# Tuning a nanobody against a putative small protein

The starting design is a 125-residue nanobody (VHH) that sits against a largely β-stranded surface of its target, a putative small protein.

Target sequence: MDINRNLSKEPESLFYYQPGDLVILKHAELNSPIMLVQEKVTRQFKQGGKICDMFKGMKCIWFDKNNVLQEAIFSTKDLQLYK

Starting nanobody: EVQLVESGGGLVQPGGSLRLSCAASGFSLDDSVMAWFRQAPGKEREGVSGIFPRVGLPYYADSVKGRFTISSDNAKNTVYLQMNSLRPEDTAVYYCARYDLYSSSTSGTPEFQYWGKGTLVTVSS

A model of the two together, with the target as the first chain:
């Protein structure tokens, strides 16, 4: 079974952030850290006998107020470009 | 080979200023998170300031905010820490550290992979 047969560009792939983008959380206007996008996170699943990619989010990295590096995975719907 | 060489430490009176430099080689600052840490005798190492040099975005621990300024000169591959209004509690060995943004080897809490040997800052009357 050819798992690549139906892999096509999704329209929403253009809304993925790129490594190096600066982003903030949409819902935390006053308290969102400015974060650096590190990578896109995906996970493969077997569903209905074929292998699918599921987008899990954007892995972001930032310094907290004590200058400690933090990371988390966010949905693109929760992020916006800082600039 | 990644190298980080700190300089600019010394003895200074309270209220004085020092500028630390971290000369970097073997990598591009654009590919990195850079930070200054410090460790006083008998204390745990703590973060002081950080920067994403690609975009010039600085961060500061609350204890140094308003007194210290981090910057980078990407053409010279060098990071600076301007320390003003120094206090005796700022006495420590200061370390430059690098996190490689494009290392894919680590999951979980990010940790700086490369460290300089440090430069001593003593603030004493």
């Amino acid at each position: 079974m050819d798992i690549n047969r139906n892999l096509s560009k999704e329209p929403e792939s253009l809304f993925y952030y790129q490594p190096g983008d600066l982003v903030i959380l949409k819902h935390a206007e006053l308290n969102s850290p400015i974060m650096l996008v590190q990578e896109k996170v995906t996970r493969q699943f077997k569903q209905g006998g074929k292998i699918c990619d599921m987008f899990k989010g954007m892995k972001c990295i930032w310094f907290d107020k004590n200058n400690v590096l933090q990371e988390a995975i966010f949905s693109t719907k929760d992020l916006q470009l800082y600039k | 080979e990644v190298q980080l060489v700190e300089s600019g430490g010394g003895l200074v009176q309270p209220g004085g200023s020092l500028r630390l430099s971290c000369a970097a080689s073997g990598f591009s600052l654009d590919d990195s998170v850079m930070a200054w840490f410090r460790q006083a005798p008998g204390k745990e190492r703590e973060g002081v300031s950080g920067i994403f040099p690609r975009v010039g975005l600085p961060y500061y621990a609350d204890s140094v905010k308003g007194r210290f300024t981090i910057s980078s000169d990407n053409a010279k591959n060098t990071v600076y820490l301007q320390m003003n209004s120094l206090r005796p509690e700022d006495t420590a060995v200061y370390y430059c550290a690098r996190y490689d943004l494009y290392s894919s080897s680590t999951s979980g809490t990010p940790e700086f992979q490369y460290w300089g040997k440090g430069t001593l800052v003593t603030v004493s009357s």

All structures and binding changes described here are computed rather than measured. Residues are numbered sequentially along each chain, not by an antibody scheme.

The nanobody covers a hydrophobic patch formed by target L36, I61, F63 and L69, using V33 from CDR1, F52 and Y59 from CDR2, and Y99, L101, P110 and F112 from CDR3. Nearby, binder V55 and L57 rest on target L22 and I34, respectively. Each candidate is made from, and compared with, the best design so far, called the parent. All mutations are in the binder.

## 1. Y59L

In CDR2, Y59 lies against target F63 and hydrogen-bonds to the backbone of target I34. With leucine here, the candidate is a poorer predicted binder and is dropped. Leucine cannot make a side-chain hydrogen bond, which may matter, but the modelled pose is too uncertain to tell.

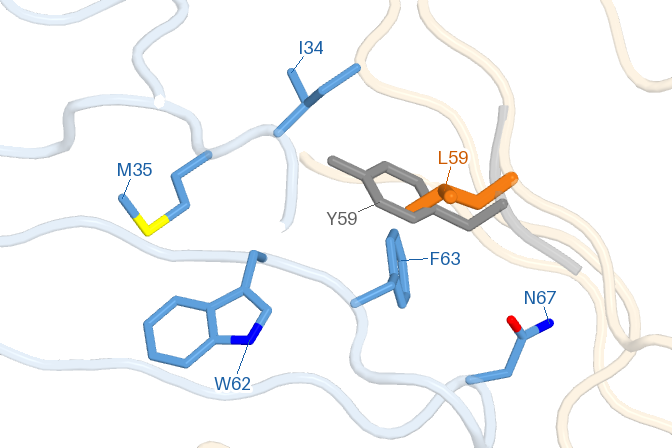
Y59L beside target I34, F63 and N67, with the old side chain in gray, the new one in orange and target residues in blue. Dashes in these pictures mark polar contacts in a single prediction; the text goes by what most predictions agree on, which may be fewer bonds.

## 2. Y59M

Flexible methionine replaces the same tyrosine, next to target I34 and F63. Computed binding goes down, and the parent stays. No reliable pose emerges, though the two results suggest that a nonpolar chain alone does not make up for the tyrosine.

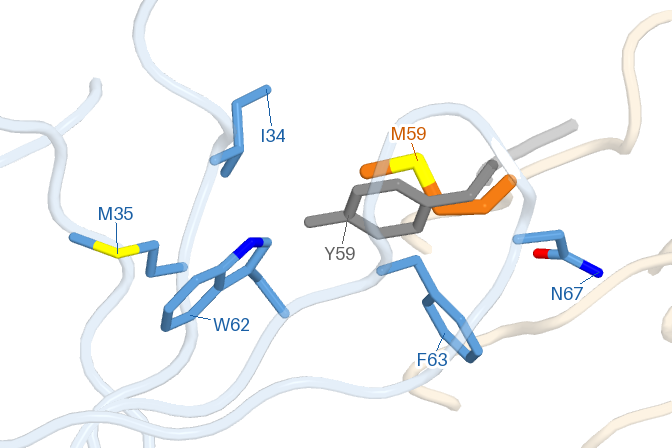
Y59M with target I34, F63 and N67.

## 3. S107Y

S107 in CDR3 has no consistent contact with the target, and becomes a much larger tyrosine. Predicted binding is essentially unchanged, so serine is retained. The ring only grazes target E71, probably too lightly to matter.

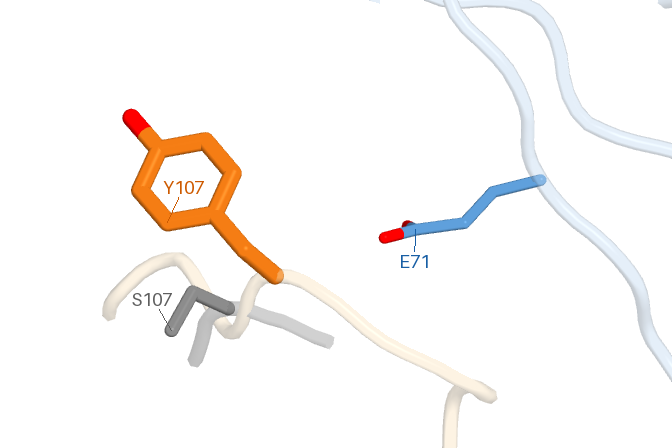
S107Y near target E71.

## 4. G50Q and L101V

The backbone of G50 in CDR2 hydrogen-bonds to target N67. L101 in CDR3 rests on target L36, and its backbone bonds to target Q38. The predicted effect of changing both is strongly negative, and neither mutation is kept. The candidate cannot be placed with confidence. Glutamine may crowd the space around glycine, or valine may fit the patch poorly, but their effects cannot be separated.

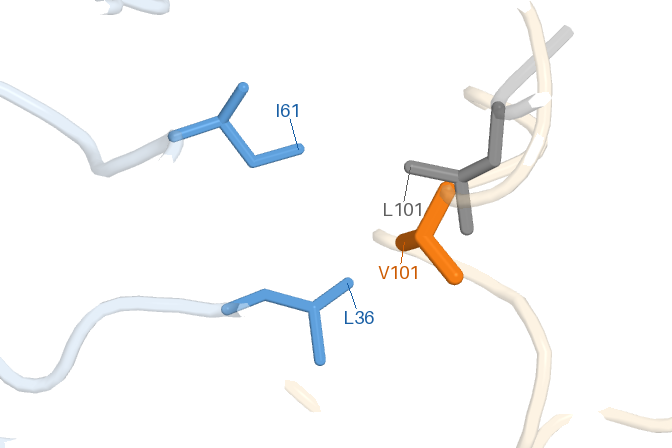
L101V with target L36 and I61.

## 5. L101A

This mutation trims L101, the partner of target L36 and Q38, to a methyl group. It is predicted to impair binding, so leucine stays. There is no dependable pose to inspect, but alanine is plausibly too short to supply the same hydrophobic packing.

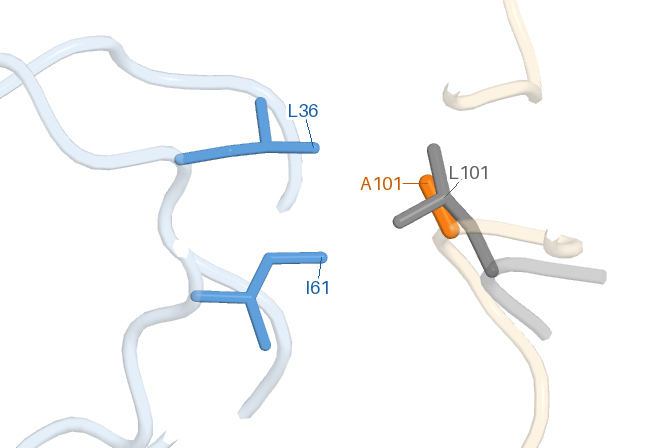
L101A with target L36 and I61.

## 6. R54A

R54 in CDR2 hydrogen-bonds to the backbone of target G20. Cutting it back to alanine is predicted to improve binding, and this candidate becomes the parent. A54 makes no lasting target contact, so its contacts do not explain the gain. Perhaps immobilizing a long, charged side chain and stripping away its water costs more than the hydrogen bond returns.

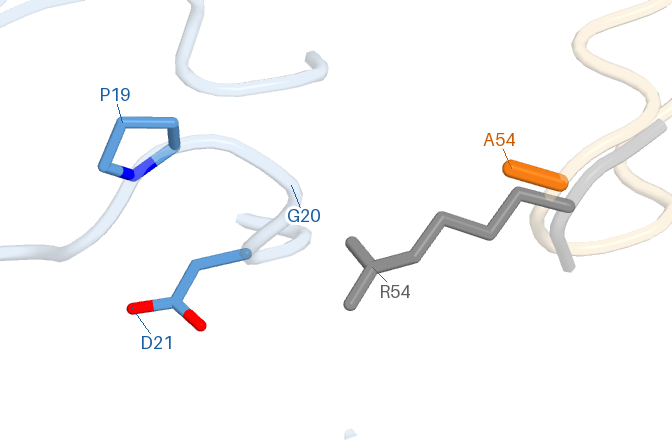
R54A beside target P19, G20 and D21.

## 7. F52R

In the parent, F52 of CDR2 nestles among target L36, I61, W62 and F63. Computed binding falls sharply with arginine in its place, and the mutation is discarded. The pose is uncertain, but a likely cause is the exchange of a well-fitted ring for a charge in nonpolar surroundings.

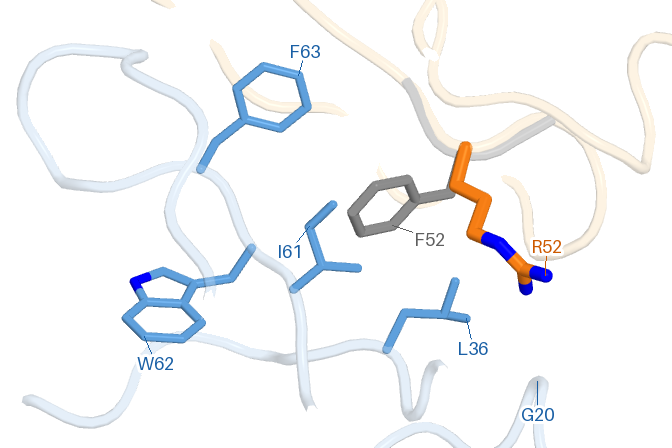
F52R laid onto the parent's pose, with target L36, I61, W62 and F63.

## 8. F112M

F112 in CDR3 leans on target F63 and L69. Methionine leaves predicted binding about level, and the parent keeps phenylalanine. M112 still meets F63 but no longer L69, suggesting that another sizeable hydrophobic side chain can do most of the ring's job.

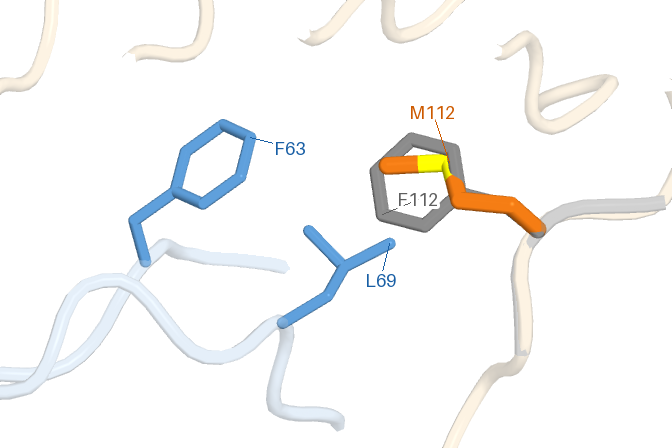
F112M with target F63 and L69.

## 9. M34I and Y102L

M34 in CDR1 brushes target F63, while Y102 in CDR3 skims target P19, G20 and Q38. The predicted effect of the pair is neutral, and neither mutation is carried forward. Both new residues lack steady target contacts, so the original light touches probably contribute little.

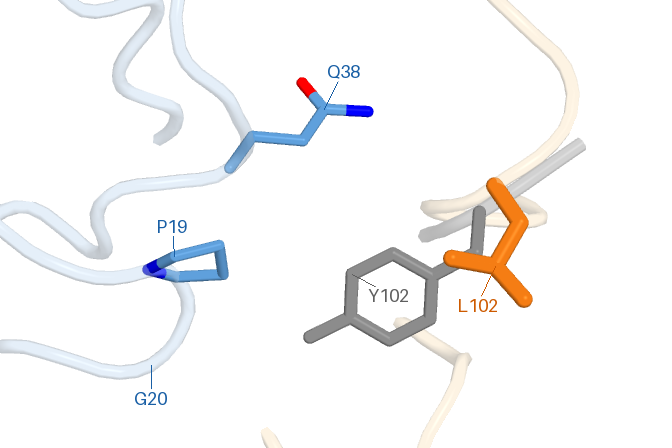
Y102L near target P19, G20 and Q38.

## 10. T106S and P110G

Both positions lie in CDR3, where T106 lightly touches target K59 and E71, and P110 sits against target L69, Q70 and E71. Together the mutations are predicted to diminish binding, and the parent stands. S106 has no regular partner, and G110 only just reaches L69. Lost packing and a floppier loop could account for the decline, although neither mutation is tested alone.

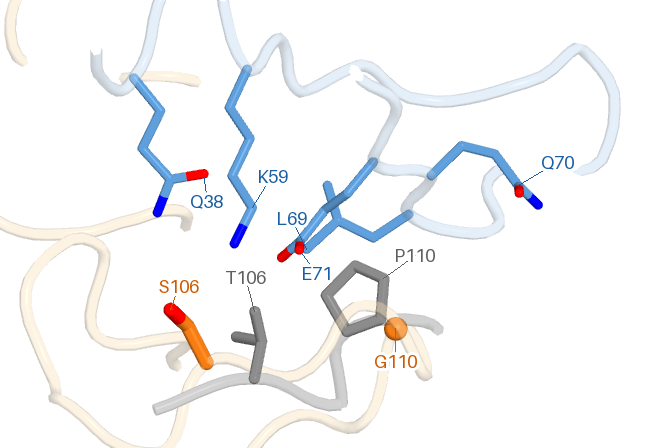
P110G and T106S with target K59, L69, Q70 and E71.

## 11. L101I

In the current parent, L101 contacts target L36 and I61 and keeps its backbone hydrogen bond to target Q38. Swapping it for its isomer gives a far poorer predicted binder, which is set aside. No trustworthy pose is available. Isoleucine branches closer to the backbone, as valine does, so the position may depend on leucine's shape as well as its hydrophobicity.

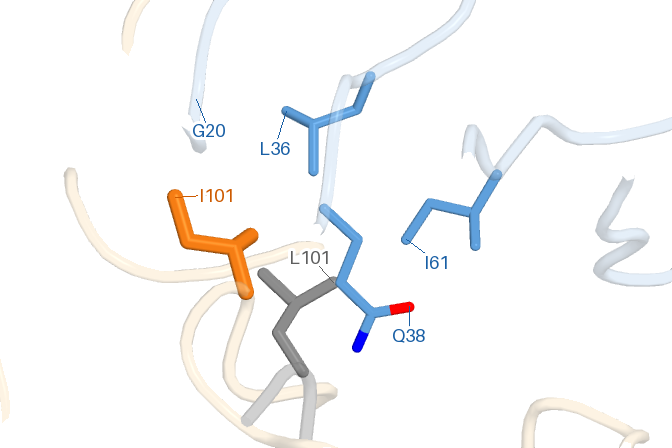
L101I with target L36, Q38 and I61.

## 12. Y102S and P110Q

Two CDR3 rings give way to polar side chains: Y102, which skims target P19, G20 and Q38, and P110, which rests on target L69, Q70 and E71. Computed binding goes up, and both mutations join R54A in the parent.

S102 has no steady contact. Q110 packs against L69 and E71 and forms a backbone-to-backbone hydrogen bond with L69. Its binder neighbours engage too: G108 pairs its backbone with that of target E71, while T109 meets target V68 and makes a backbone hydrogen bond to Q70. Proline has no backbone NH to donate, so replacing it may let the loop pair with this target strand. A contribution from Y102S cannot be excluded.

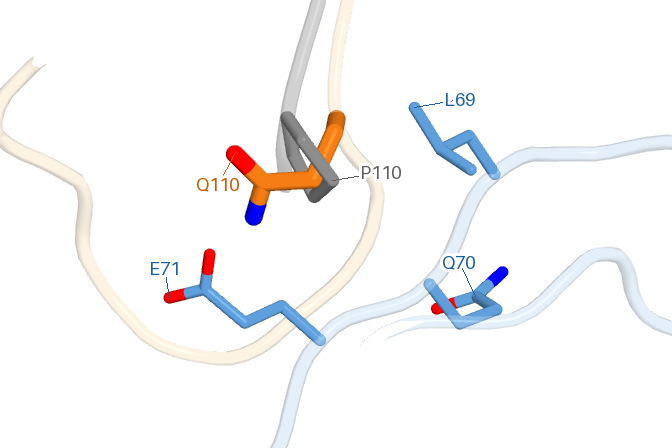
P110Q alongside target L69, Q70 and E71.

## 13. Y59S

Y59 still contacts target F63 and the backbone of target I34. Shrinking it to serine is predicted to boost binding, making this candidate the parent. S59 keeps the F63 contact and hydrogen-bonds to target N67 instead of I34, while binder T109 loses its packing against target V68. Tyrosine and serine both offer a hydroxyl that leucine and methionine lack, and serine may position it more favorably, though those earlier mutations were made in a different parent.

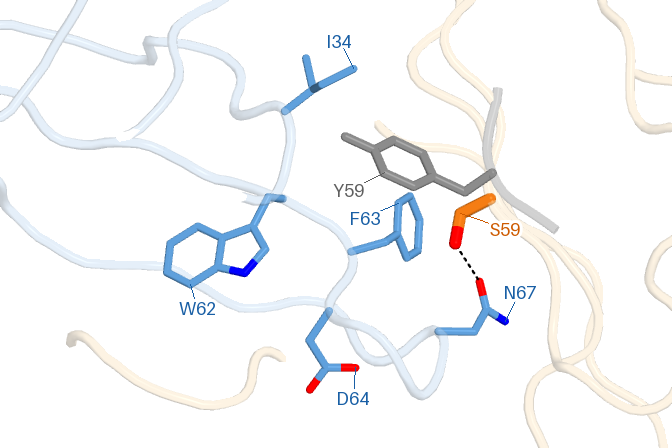
Y59S with target I34, F63 and N67.

## 14. F52L

Leucine offers a smaller hydrophobic group where F52 meets target L36, I61, W62 and F63. The change is predicted to impair binding severely and is not kept. L52 reaches only L36, and binder V55 loses its own contact with that residue. Together with F52R, this suggests that the broad aromatic ring is needed to span the patch.

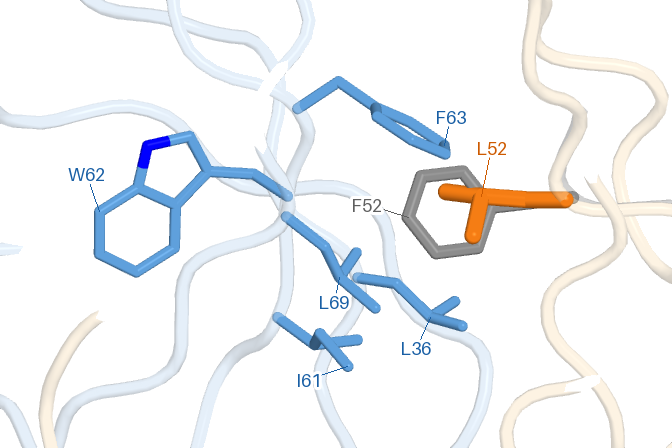
F52L among target L36, I61, W62 and F63.

## 15. S59Y and Q110A

S59, which touches target F63 and bonds to target N67, returns to tyrosine. Q110, lying along target L69 and E71, becomes alanine. The result is a poorer predicted binder, so the parent is unchanged.

Y59 regains its bond to the target I34 backbone in place of the N67 bond and still meets F63. A110 preserves both the packing and the backbone bond to L69. Since Y59S alone is favorable, its reversal probably explains at least part of the loss, leaving the value of the glutamine side chain unsettled.

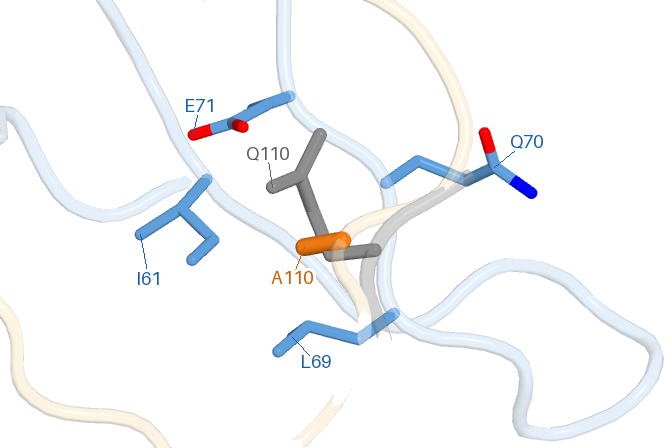
Q110A with target L69, Q70 and E71.

## 16. Y99Q

Y99 in CDR3 covers target I61 and L69, and in this parent hydrogen-bonds to target E71. With glutamine, computed binding drops steeply, and tyrosine stays. The candidate has no well-defined pose. Glutamine can form hydrogen bonds, but presumably cannot replace the ring on this nonpolar surface.

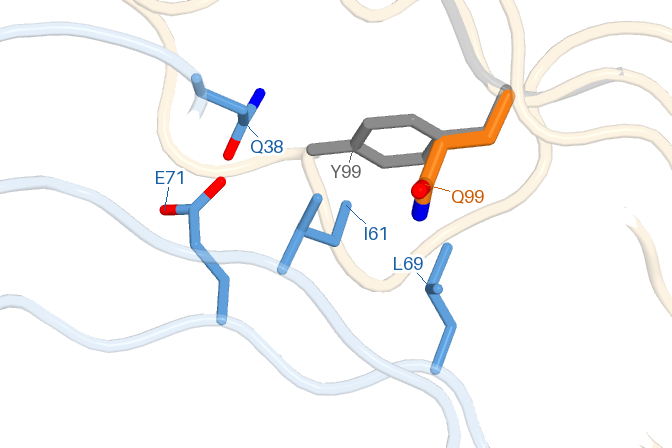
Y99Q laid onto the parent's pose, with target Q38, I61, L69 and E71.

## 17. Y99R and S105Y

Y99 and S105, both in CDR3, hydrogen-bond to target E71, and Y99 also covers target I61 and L69. The predicted effect of the two mutations is negative, and neither is adopted.

R99 keeps L69 and forms a salt bridge with E71, but loses I61 and brings its positive charge near target K59. Y105 merely brushes K59. Elsewhere, binder L101 loses its packing with target L36, and the backbone bonds from G108 and T109 to the target disappear. Repulsion and a disturbed loop may outweigh the salt bridge, though each mutation's share is unknown.

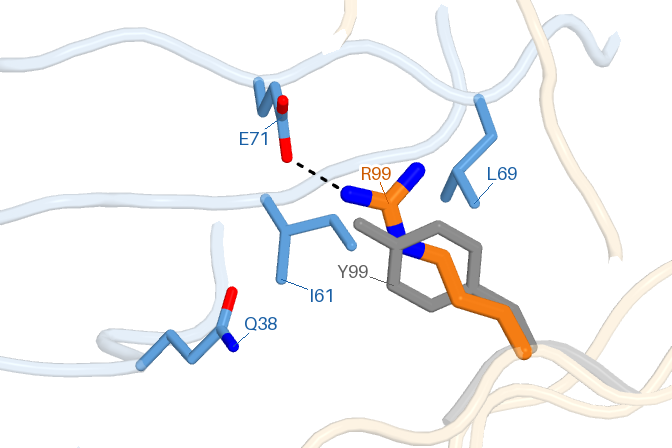
Y99R with target Q38, I61, L69 and E71.

## The resulting design

The best design is candidate 13, carrying R54A, Y59S, Y102S and P110Q. It is a far better predicted binder than the starting nanobody, and its interface is modelled with moderate confidence.

Final sequence: EVQLVESGGGLVQPGGSLRLSCAASGFSLDDSVMAWFRQAPGKEREGVSGIFPAVGLPSYADSVKGRFTISSDNAKNTVYLQMNSLRPEDTAVYYCARYDLSSSSTSGTQEFQYWGKGTLVTVSS

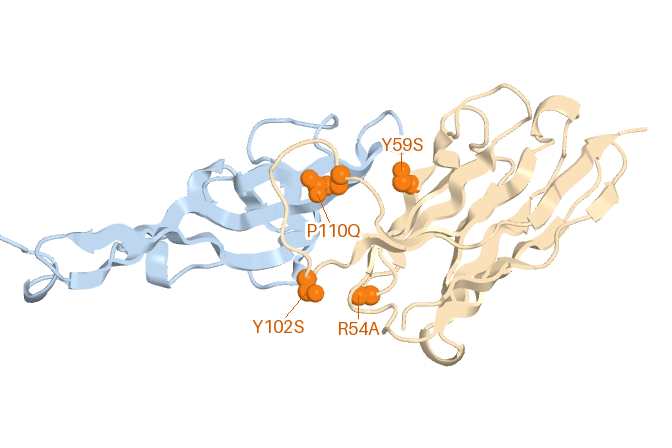
The whole final complex, with the target in pale blue, the binder in pale orange and side chains that differ from the start as orange spheres.

## What this target wants from a binder

The predictions favor closely fitted hydrophobic cover over target L36, I61, F63 and L69. That means aromatic rings at binder F52 and Y99, and leucine in particular at 101. Position 112 accepts either phenylalanine or methionine.

Around this core, they favor a small hydroxyl side chain at binder 59 that reaches target N67, and alanine over arginine at 54. They also favor a CDR3 whose backbone at 108 to 110 hydrogen-bonds along target L69 to E71, an arrangement seen with glutamine or alanine at 110. Binder positions 34, 102 and 107 appear tolerant of the changes tried.

The predictions argue against shrinking the core side chains, placing charge among them, using β-branched residues at 101, or putting leucine or methionine at 59. Glutamine at 50 and glycine at 110 also call for caution, although each appears only alongside another mutation.